# Mutating a minibinder against NusB

The target was the transcription antitermination protein NusB from Planctomycetota.

Target sequence: MYRRSKAREVALQLLYRVDLNPSLSKAQVAEFITARINDQISRDFALLLYQQTMQNLSQIDAMLVQSAENWRLPRMAAVDRNLLRLGTFELSHQKETPSEVVLNESIELAKRFGTADSPSFVNGILDKICSTERPKPENA

Starting minibinder: MPMTVEEKRAEFKRLLQEFHDAIEKIKNSGATDENRKVLAEAADKIFGLFTQSDDDDLSDLIAELKKQRAYLDRVLAAQ

Predicted starting complex, target first:
Amino acid sequence: MYRRSKAREVALQLLYRVDLNPSLSKAQVAEFITARINDQISRDFALLLYQQTMQNLSQIDAMLVQSAENWRLPRMAAVDRNLLRLGTFELSHQKETPSEVVLNESIELAKRFGTADSPSFVNGILDKICSTERPKPENA
Amino acid sequence: MPMTVEEKRAEFKRLLQEFHDAIEKIKNSGATDENRKVLAEAADKIFGLFTQSDDDDLSDLIAELKKQRAYLDRVLAAQ
Repeated sequence: MYRRSKAREVALQLLYRVDLNPSLSKAQVAEFITARINDQISRDFALLLYQQTMQNLSQIDAMLVQSAENWRLPRMAAVDRNLLRLGTFELSHQKETPSEVVLNESIELAKRFGTADSPSFVNGILDKICSTERPKPENA
Repeated sequence: MPMTVEEKRAEFKRLLQEFHDAIEKIKNSGATDENRKVLAEAADKIFGLFTQSDDDDLSDLIAELKKQRAYLDRVLAAQ
């Protein structure tokens, strides 16, 4: 069971929200999380996911541009773009979370929030990111 | 007091219309700072209602929200 699924959902919604309008204060972020998550551990995780993804956004977007072939981030569906940002952060910066968990959670969010094509699209790009960020020991 | 299913559905429909109207403003007047703010406020309201409930009773309205987000993506891409 993935107790952190709600935190990932709320972090995705924050990332999507900032894409629509970047004027989002620390107080507004705290209110967004508090209104949607009841337990402190999940609240802390949602805040960490949002803040660290935003702090590393240039690096994350660069990784995505390299992995997305002919796709351009600004022209990508906003839900897909922000799912990819979140998953890339977790694969590159949250090594304690197994990659299978990150991929499965990202696919479930893509099914819930994206289009019919989103799960396969997100999975394909995150698989490439995973190969780079989590190389097999024999190839590392 | 918790909202009934009928009340949740009515509110969701109202917020869907508000979200759609915000998208139409961008389509007709451009993605100005004001229009993006109106859009973000509409999104905040509807995402708040959506994430508070895992009710299957809203599945058709959630599908409509997904269509509206896809429409928004097309409108923004055309800017």

All structures and effects on binding described here were predicted by computation, and none was measured at the bench.

## Trial 1: A40I and T51S

Together, A40I and T51S were strongly disfavored by the calculation relative to the starting design. On the binder's second helix, Ala40 had rested against target Arg17, and isoleucine also reached target Leu20 and Asn21. Binder Thr51 had touched target Arg36 and made a backbone hydrogen bond to target Lys6, whereas serine bonded to target Glu9 and Gln13. These contacts did not explain the setback, and neither mutation could be singled out.

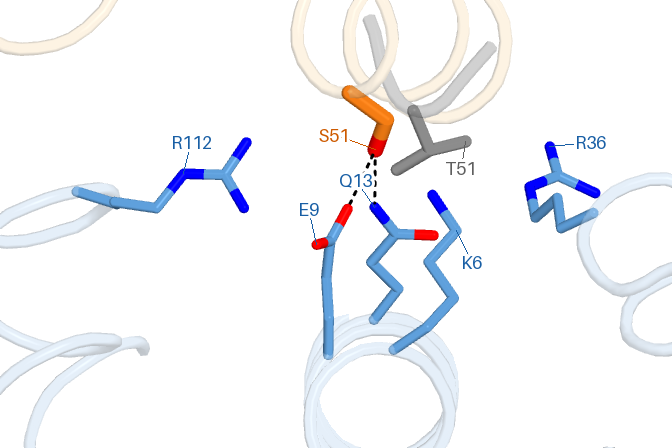
T51S near target Lys6, Glu9, Gln13, Arg36 and Arg112, with the old side chain gray, the new one orange and target residues blue. Throughout, dashed lines are the polar contacts of just the one model drawn; the text goes by what most predictions agree on, which may be fewer bonds.

## Trial 2: F50M

F50M was predicted to boost binding and was carried forward. Like the phenylalanine before it, this second-helix methionine lay against target Phe113, but its backbone also hydrogen-bonded to target Arg112. Binder Phe47 gained contacts with target Gln13 and Phe113, and binder Asp44 with target Phe32, suggesting that the helix had settled more snugly.

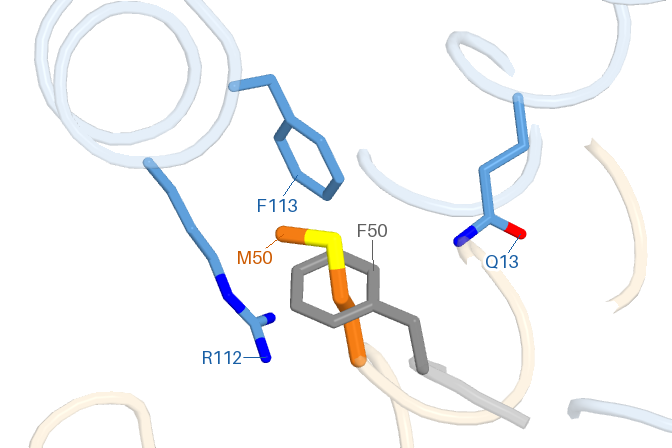
F50M beside target Gln13, Arg112 and Phe113.

## Trial 3: F47L, K66L and D73T

Computed binding went down sharply with F47L, K66L and D73T. Binder Phe47 had nestled among target Gln13, Tyr16 and Phe113. On the binder's third helix, Lys66 had hydrogen-bonded to the target backbone at Lys111 and Gly114, and Asp73 had touched target Ala77. The variant could not be placed reliably, so its new contacts and each mutation's share of the loss were unknown.

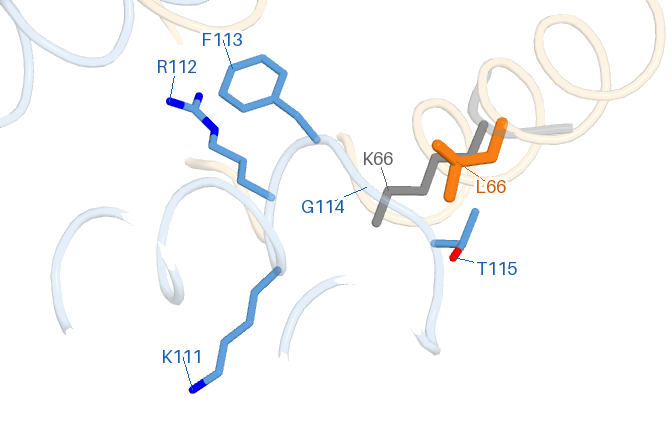
K66L, with the variant overlaid on the earlier design's pose, near target Lys111 through Thr115.

## Trial 4: A40Q and D55K

The pair A40Q and D55K was expected to hurt considerably. Binder Gln40 kept alanine's contact with target Arg17 and added a hydrogen bond to target Asn21. Binder Asp55, on the third helix, had formed a salt bridge with target Arg112, which lysine only grazed. Replacing an attractive charge pair with two positive charges was a plausible cause, though it was not tested alone.

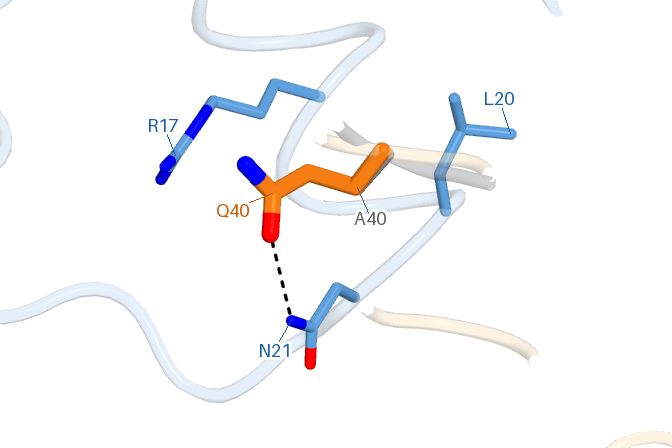
A40Q beside target Arg17, Leu20 and Asn21.

## Trial 5: M50W

The calculation favored M50W, making this the best design so far. Tryptophan lay against both Arg112 and Phe113 of the target, although methionine's backbone hydrogen bond disappeared. Binder Phe47 also lost target Phe113, and binder Lys66 its bond to target Lys111. The broad indole ring, well suited to arginine and aromatic neighbors, may have outweighed those losses.

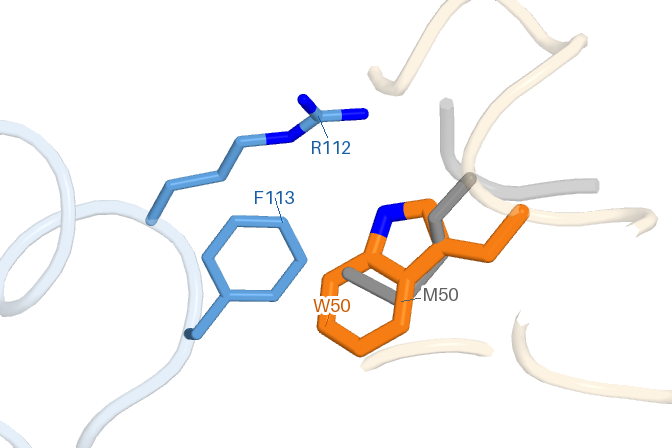
M50W with target Arg112 and Phe113.

## Trial 6: A40D

A40D was predicted to diminish binding greatly. Binder Ala40 had touched target Arg17, so a salt bridge might have seemed within reach, but no dependable arrangement of the complex emerged. One possible explanation was the cost of stripping water from a short, charged side chain at the interface.

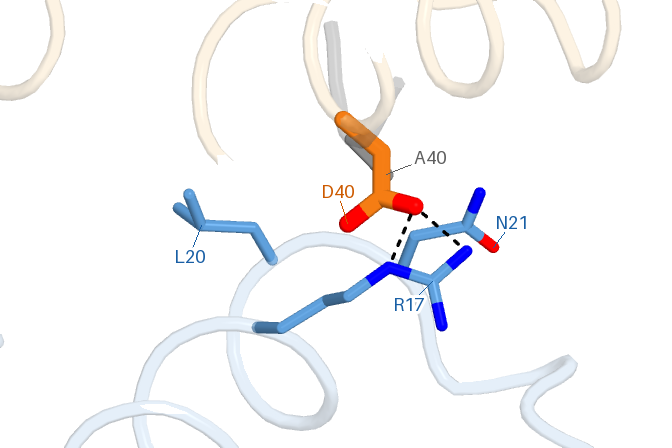
A40D near target Arg17, Leu20 and Asn21.

## Trial 7: K66S

With K66S, computed binding fell steeply. Binder Lys66 had leaned on target Phe113 and hydrogen-bonded to the target backbone at Arg112 and Gly114. Serine scarcely reached target Gly114, the binder shifted, and its Phe47 lost a backbone bond to target Gln13. Lysine's length and terminal amine probably anchored the third helix to these backbone carbonyls.

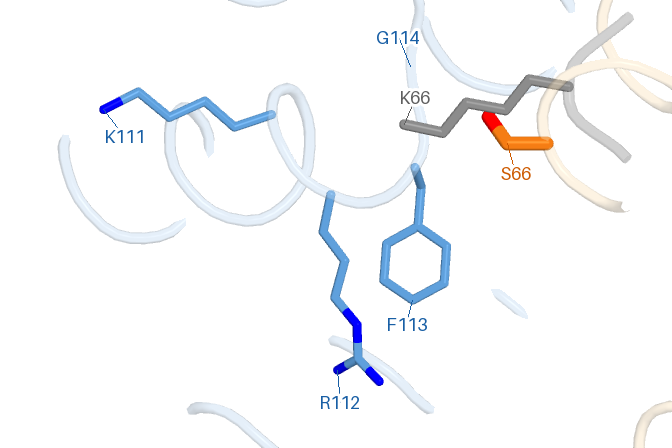
K66S alongside target Lys111, Arg112, Phe113 and Gly114.

## Trial 8: L39A and A77L

L39A with A77L was expected to help, and both were kept. Shortening binder Leu39 nearly removed its contact with target Leu20, while binder position 77, previously without a steady partner, now met target Arg75 from the third helix. Binder Asp33 and Lys37 picked up target Asn21, and binder Ala40 reached target Leu20, although binder Phe47 lost its backbone bond to target Gln13. The gain could have come from the new leucine, a closer approach of the second helix, or both.

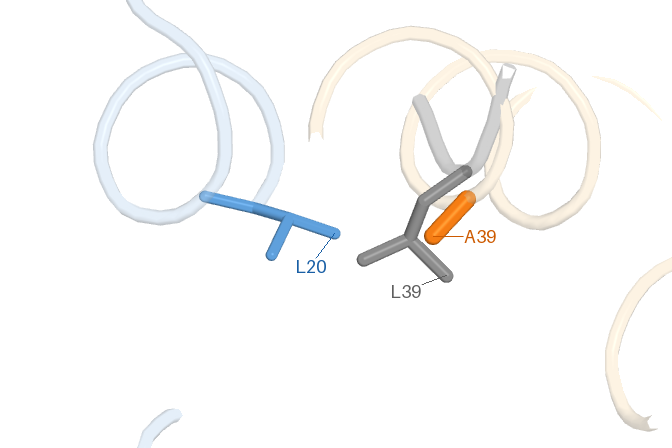
L39A next to target Leu20.

## Trial 9: D33E, L65F and R74E

Computed binding went up with D33E, L65F and R74E, and all three joined the best design so far. Binder Glu33 made the same backbone hydrogen bond to target Asn21 as aspartate had. Binder positions 65 and 74, on the third helix, had no lasting contact with the target before or after. The contacts therefore left the improvement unexplained.

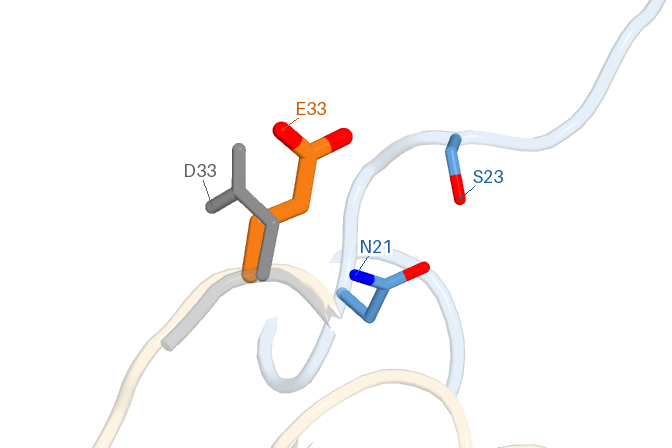
D33E near target Asn21 and Ser23.

## Trial 10: R36L, T51W and K66T

The combination of R36L, T51W and K66T was heavily disfavored by the calculation. Binder Arg36 had hydrogen-bonded to the backbone of target Leu20, whereas leucine found no steady partner. Binder Trp51 rested on target Glu9, Gln13 and Phe113 but lacked threonine's hydrogen bonds to the first two. Binder Thr66 touched target Thr115 and gave up lysine's bonds to the target backbone. All three sites lost hydrogen bonds, and any could have contributed.

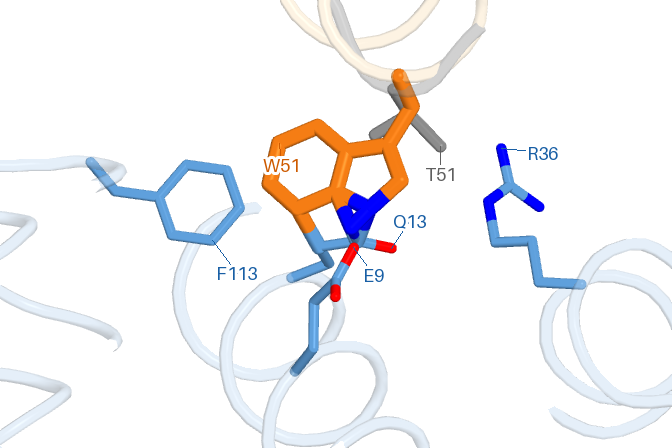
T51W, with the old binder overlaid on the new pose, near target Glu9, Gln13, Arg36 and Phe113.

## Trial 11: E33K

E33K left computed binding essentially unchanged and was not adopted. Binder position 33 kept its hydrogen bond to target Asn21, and binder Gln52 gained one to the backbone of target Ala35. The charge reversal probably mattered little because position 33 bonded through its main chain.

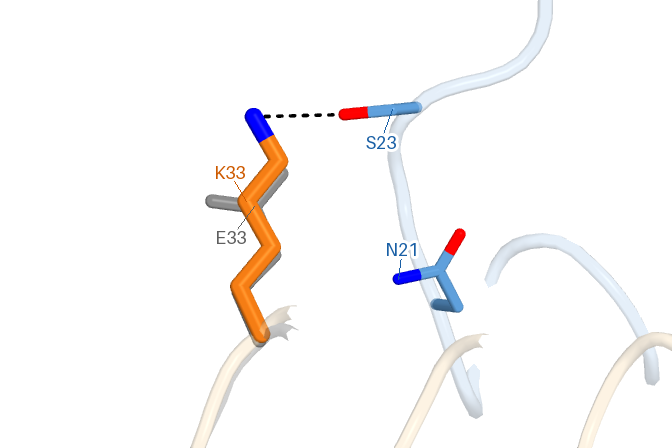
E33K beside target Asn21 and Ser23.

## Trial 12: F47Q and T51D

A large drop in binding was predicted for F47Q with T51D. Binder Gln47 retained target Gln13 but lost phenylalanine's aromatic partners, target Tyr16 and Phe113. Binder Asp51 still bonded to target Gln13 and gained a salt bridge with target Arg36, yet put a negative charge beside target Glu9, formerly a hydrogen-bond partner. Binder Asp44 and Lys66 lost contacts too. Lost aromatic packing and charge repulsion were both plausible causes.

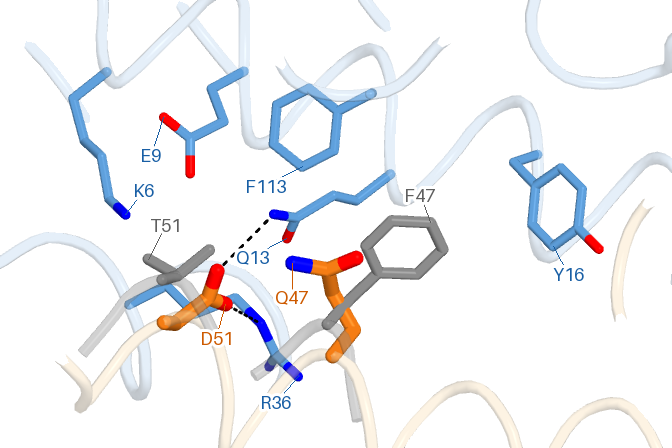
T51D and F47Q among target Lys6, Glu9, Gln13, Tyr16, Arg36 and Phe113.

## Trial 13: A40L

A40L was neutral in the calculation, so alanine stayed. Leucine extended alanine's contacts with target Arg17 and Leu20 to target Tyr16 and Asn21. Binder Leu76 gained a contact, while binder Lys37, Lys66 and Leu72 lost some, perhaps cancelling the benefit. The site evidently had room for a larger nonpolar side chain.

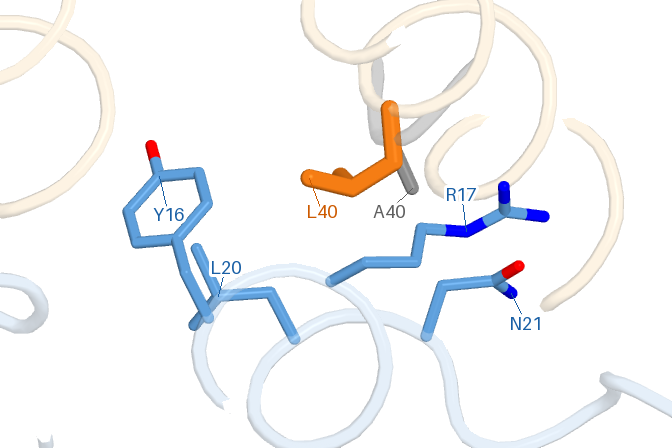
A40L among target Tyr16, Arg17, Leu20 and Asn21.

## Trial 14: D73P

D73P was expected to hurt binding badly. Binder Asp73 had touched target Ala77 and hydrogen-bonded to the backbone of target Ala78, whereas proline merely brushed target Arg75 and Met76. Among other changes, binder Arg69 lost target Tyr16. Proline could not replace the carboxylate's bond and may also have distorted the third helix.

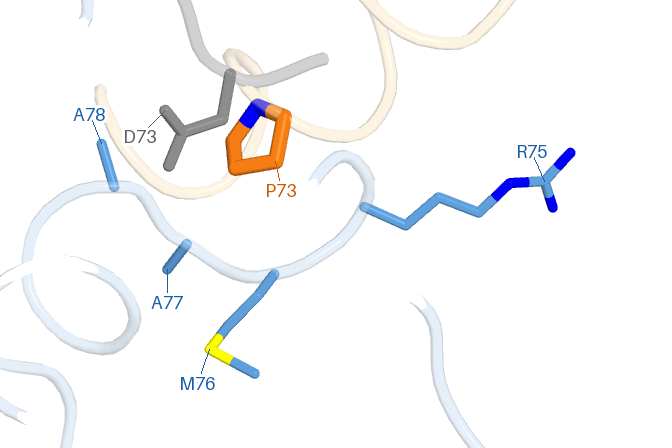
D73P near target Arg75, Met76, Ala77 and Ala78.

## Trial 15: L77I

Computed binding held steady with L77I, and leucine was retained. Either binder side chain lay against target Arg75, suggesting that this contact was indifferent to where the side chain branched.

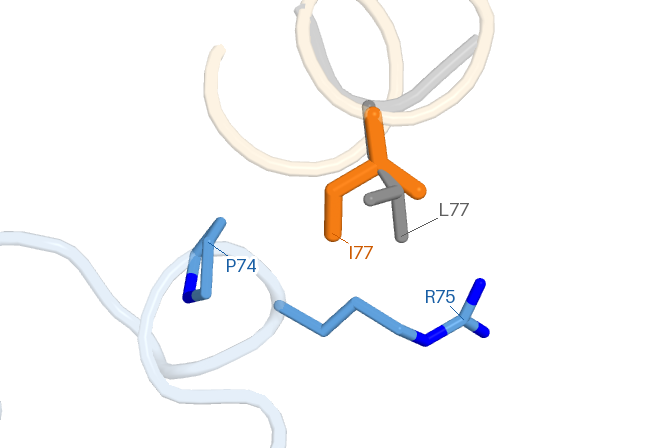
L77I beside target Pro74 and Arg75.

## Trial 16: A43K

The calculation strongly disfavored A43K. On the binder's second helix, Ala43 had only skimmed target Tyr16. Lysine made fuller contact with it, but binder Asp73 lost target Ala77. A long, charged side chain may have been hard to accommodate here without disturbing the neighboring helix.

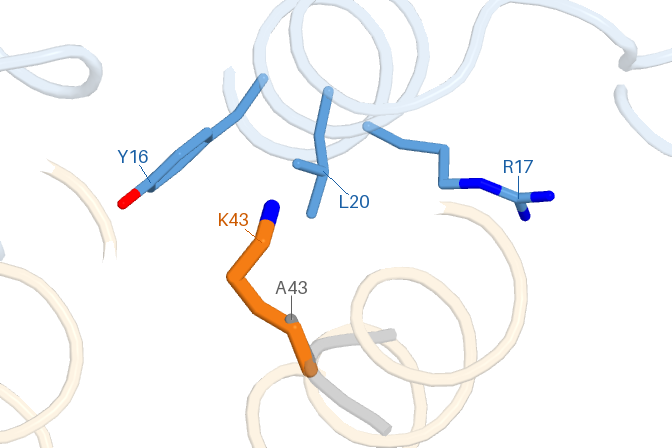
A43K with target Tyr16, Arg17 and Leu20.

## Trial 17: K37I and F47L

K37I and F47L together were predicted to diminish binding. Binder Lys37 had rested on target Asn21, which isoleucine hardly reached. Binder Leu47 kept target Phe113 but lost target Gln13 and Tyr16, and binder Thr51 lost its hydrogen bonds to target Glu9 and Gln13. Leucine may have been too small to stand in for the ring, although the two mutations' effects could not be separated.

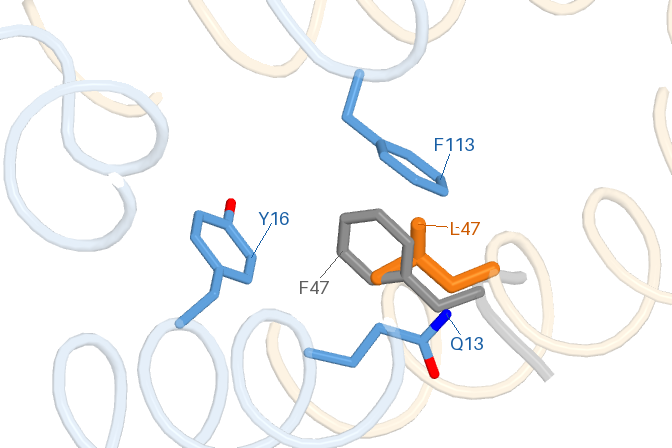
F47L among target Gln13, Tyr16 and Phe113.

## Trial 18: D44S

D44S was expected neither to help nor to hurt, and was not kept. Serine preserved binder Asp44's backbone hydrogen bond to target Arg36 but lost the salt bridge with target Arg17 and the contact with target Phe32. That ion pair apparently contributed little overall, perhaps because water competed for both charges.

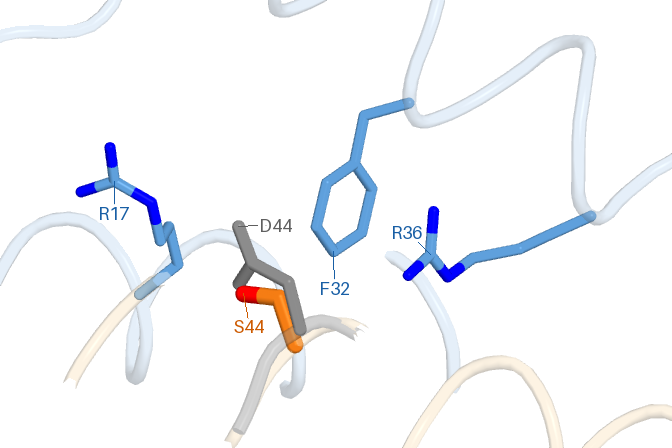
D44S near target Arg17, Phe32 and Arg36.

## Trial 19: R36Y

R36Y sent computed binding far down. Tyrosine at binder position 36 lost arginine's hydrogen bond to the backbone of target Leu20 and made only glancing contacts. Binder Glu33 and Lys37 also let go of target Asn21, and binder Thr51 lost its bond to target Glu9. The arginine probably held this part of the second helix against the target.

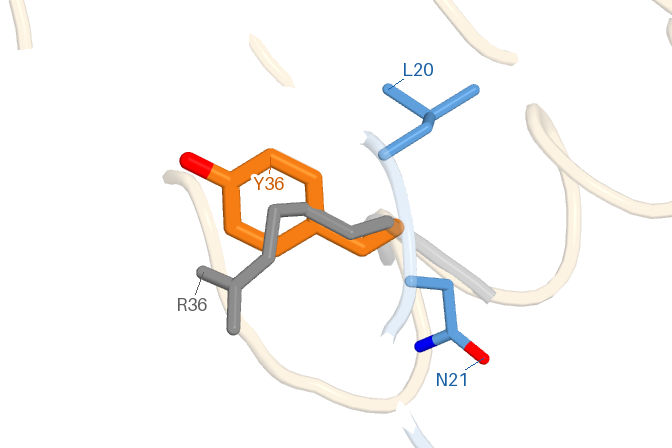
Binder mutation R36Y beside target Leu20 and Asn21.

## The resulting design and what NusB wants from a binder

The best design overall came from trial 9. It carried D33E, L39A, F50W, L65F, R74E and A77L, had a confidently modelled interface, and was strongly favored over the start.

Final sequence: MPMTVEEKRAEFKRLLQEFHDAIEKIKNSGATEENRKVAAEAADKIFGLWTQSDDDDLSDLIAEFKKQRAYLDEVLLAQ

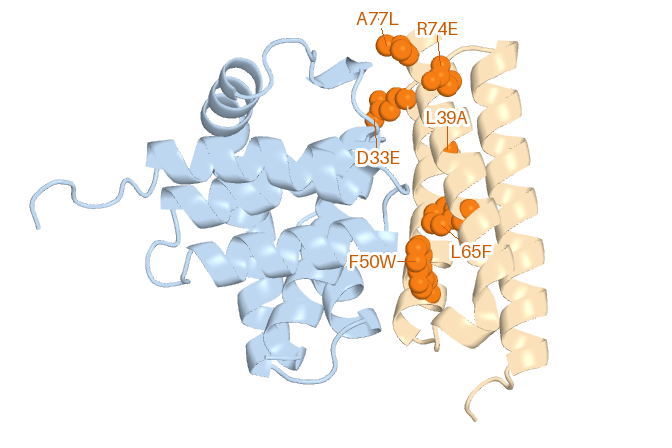
The whole final complex, with the target pale blue, the binder pale orange and side chains that differ from the start as orange spheres.

The predictions favored side chains that hydrogen-bonded to the target's backbone: binder Arg36 to target Leu20, binder Lys66 to target Arg112 and Gly114, and binder Asp73 to target Ala78. A single mutation at each was very costly, although proline was a harsh test of Asp73. Binder Arg69 made a similar bond to target Phe113 but was never varied.

Around target Phe113, the calculation preferred tryptophan at binder position 50. Less direct evidence, from combined mutations, supported an aromatic Phe47, a small hydrogen-bonding Thr51, an acidic Asp55 and a small Ala39 paired with an aliphatic residue at 77, all on the binder. Binder position 33 tolerated either charge, 44 accepted serine, and 40 accepted leucine.

The predictions argued against aspartate at binder position 40, lysine at 43 and proline at 73, and more tentatively against like charges facing target Glu9 or Arg112. Extra contacts alone did not reliably raise computed binding.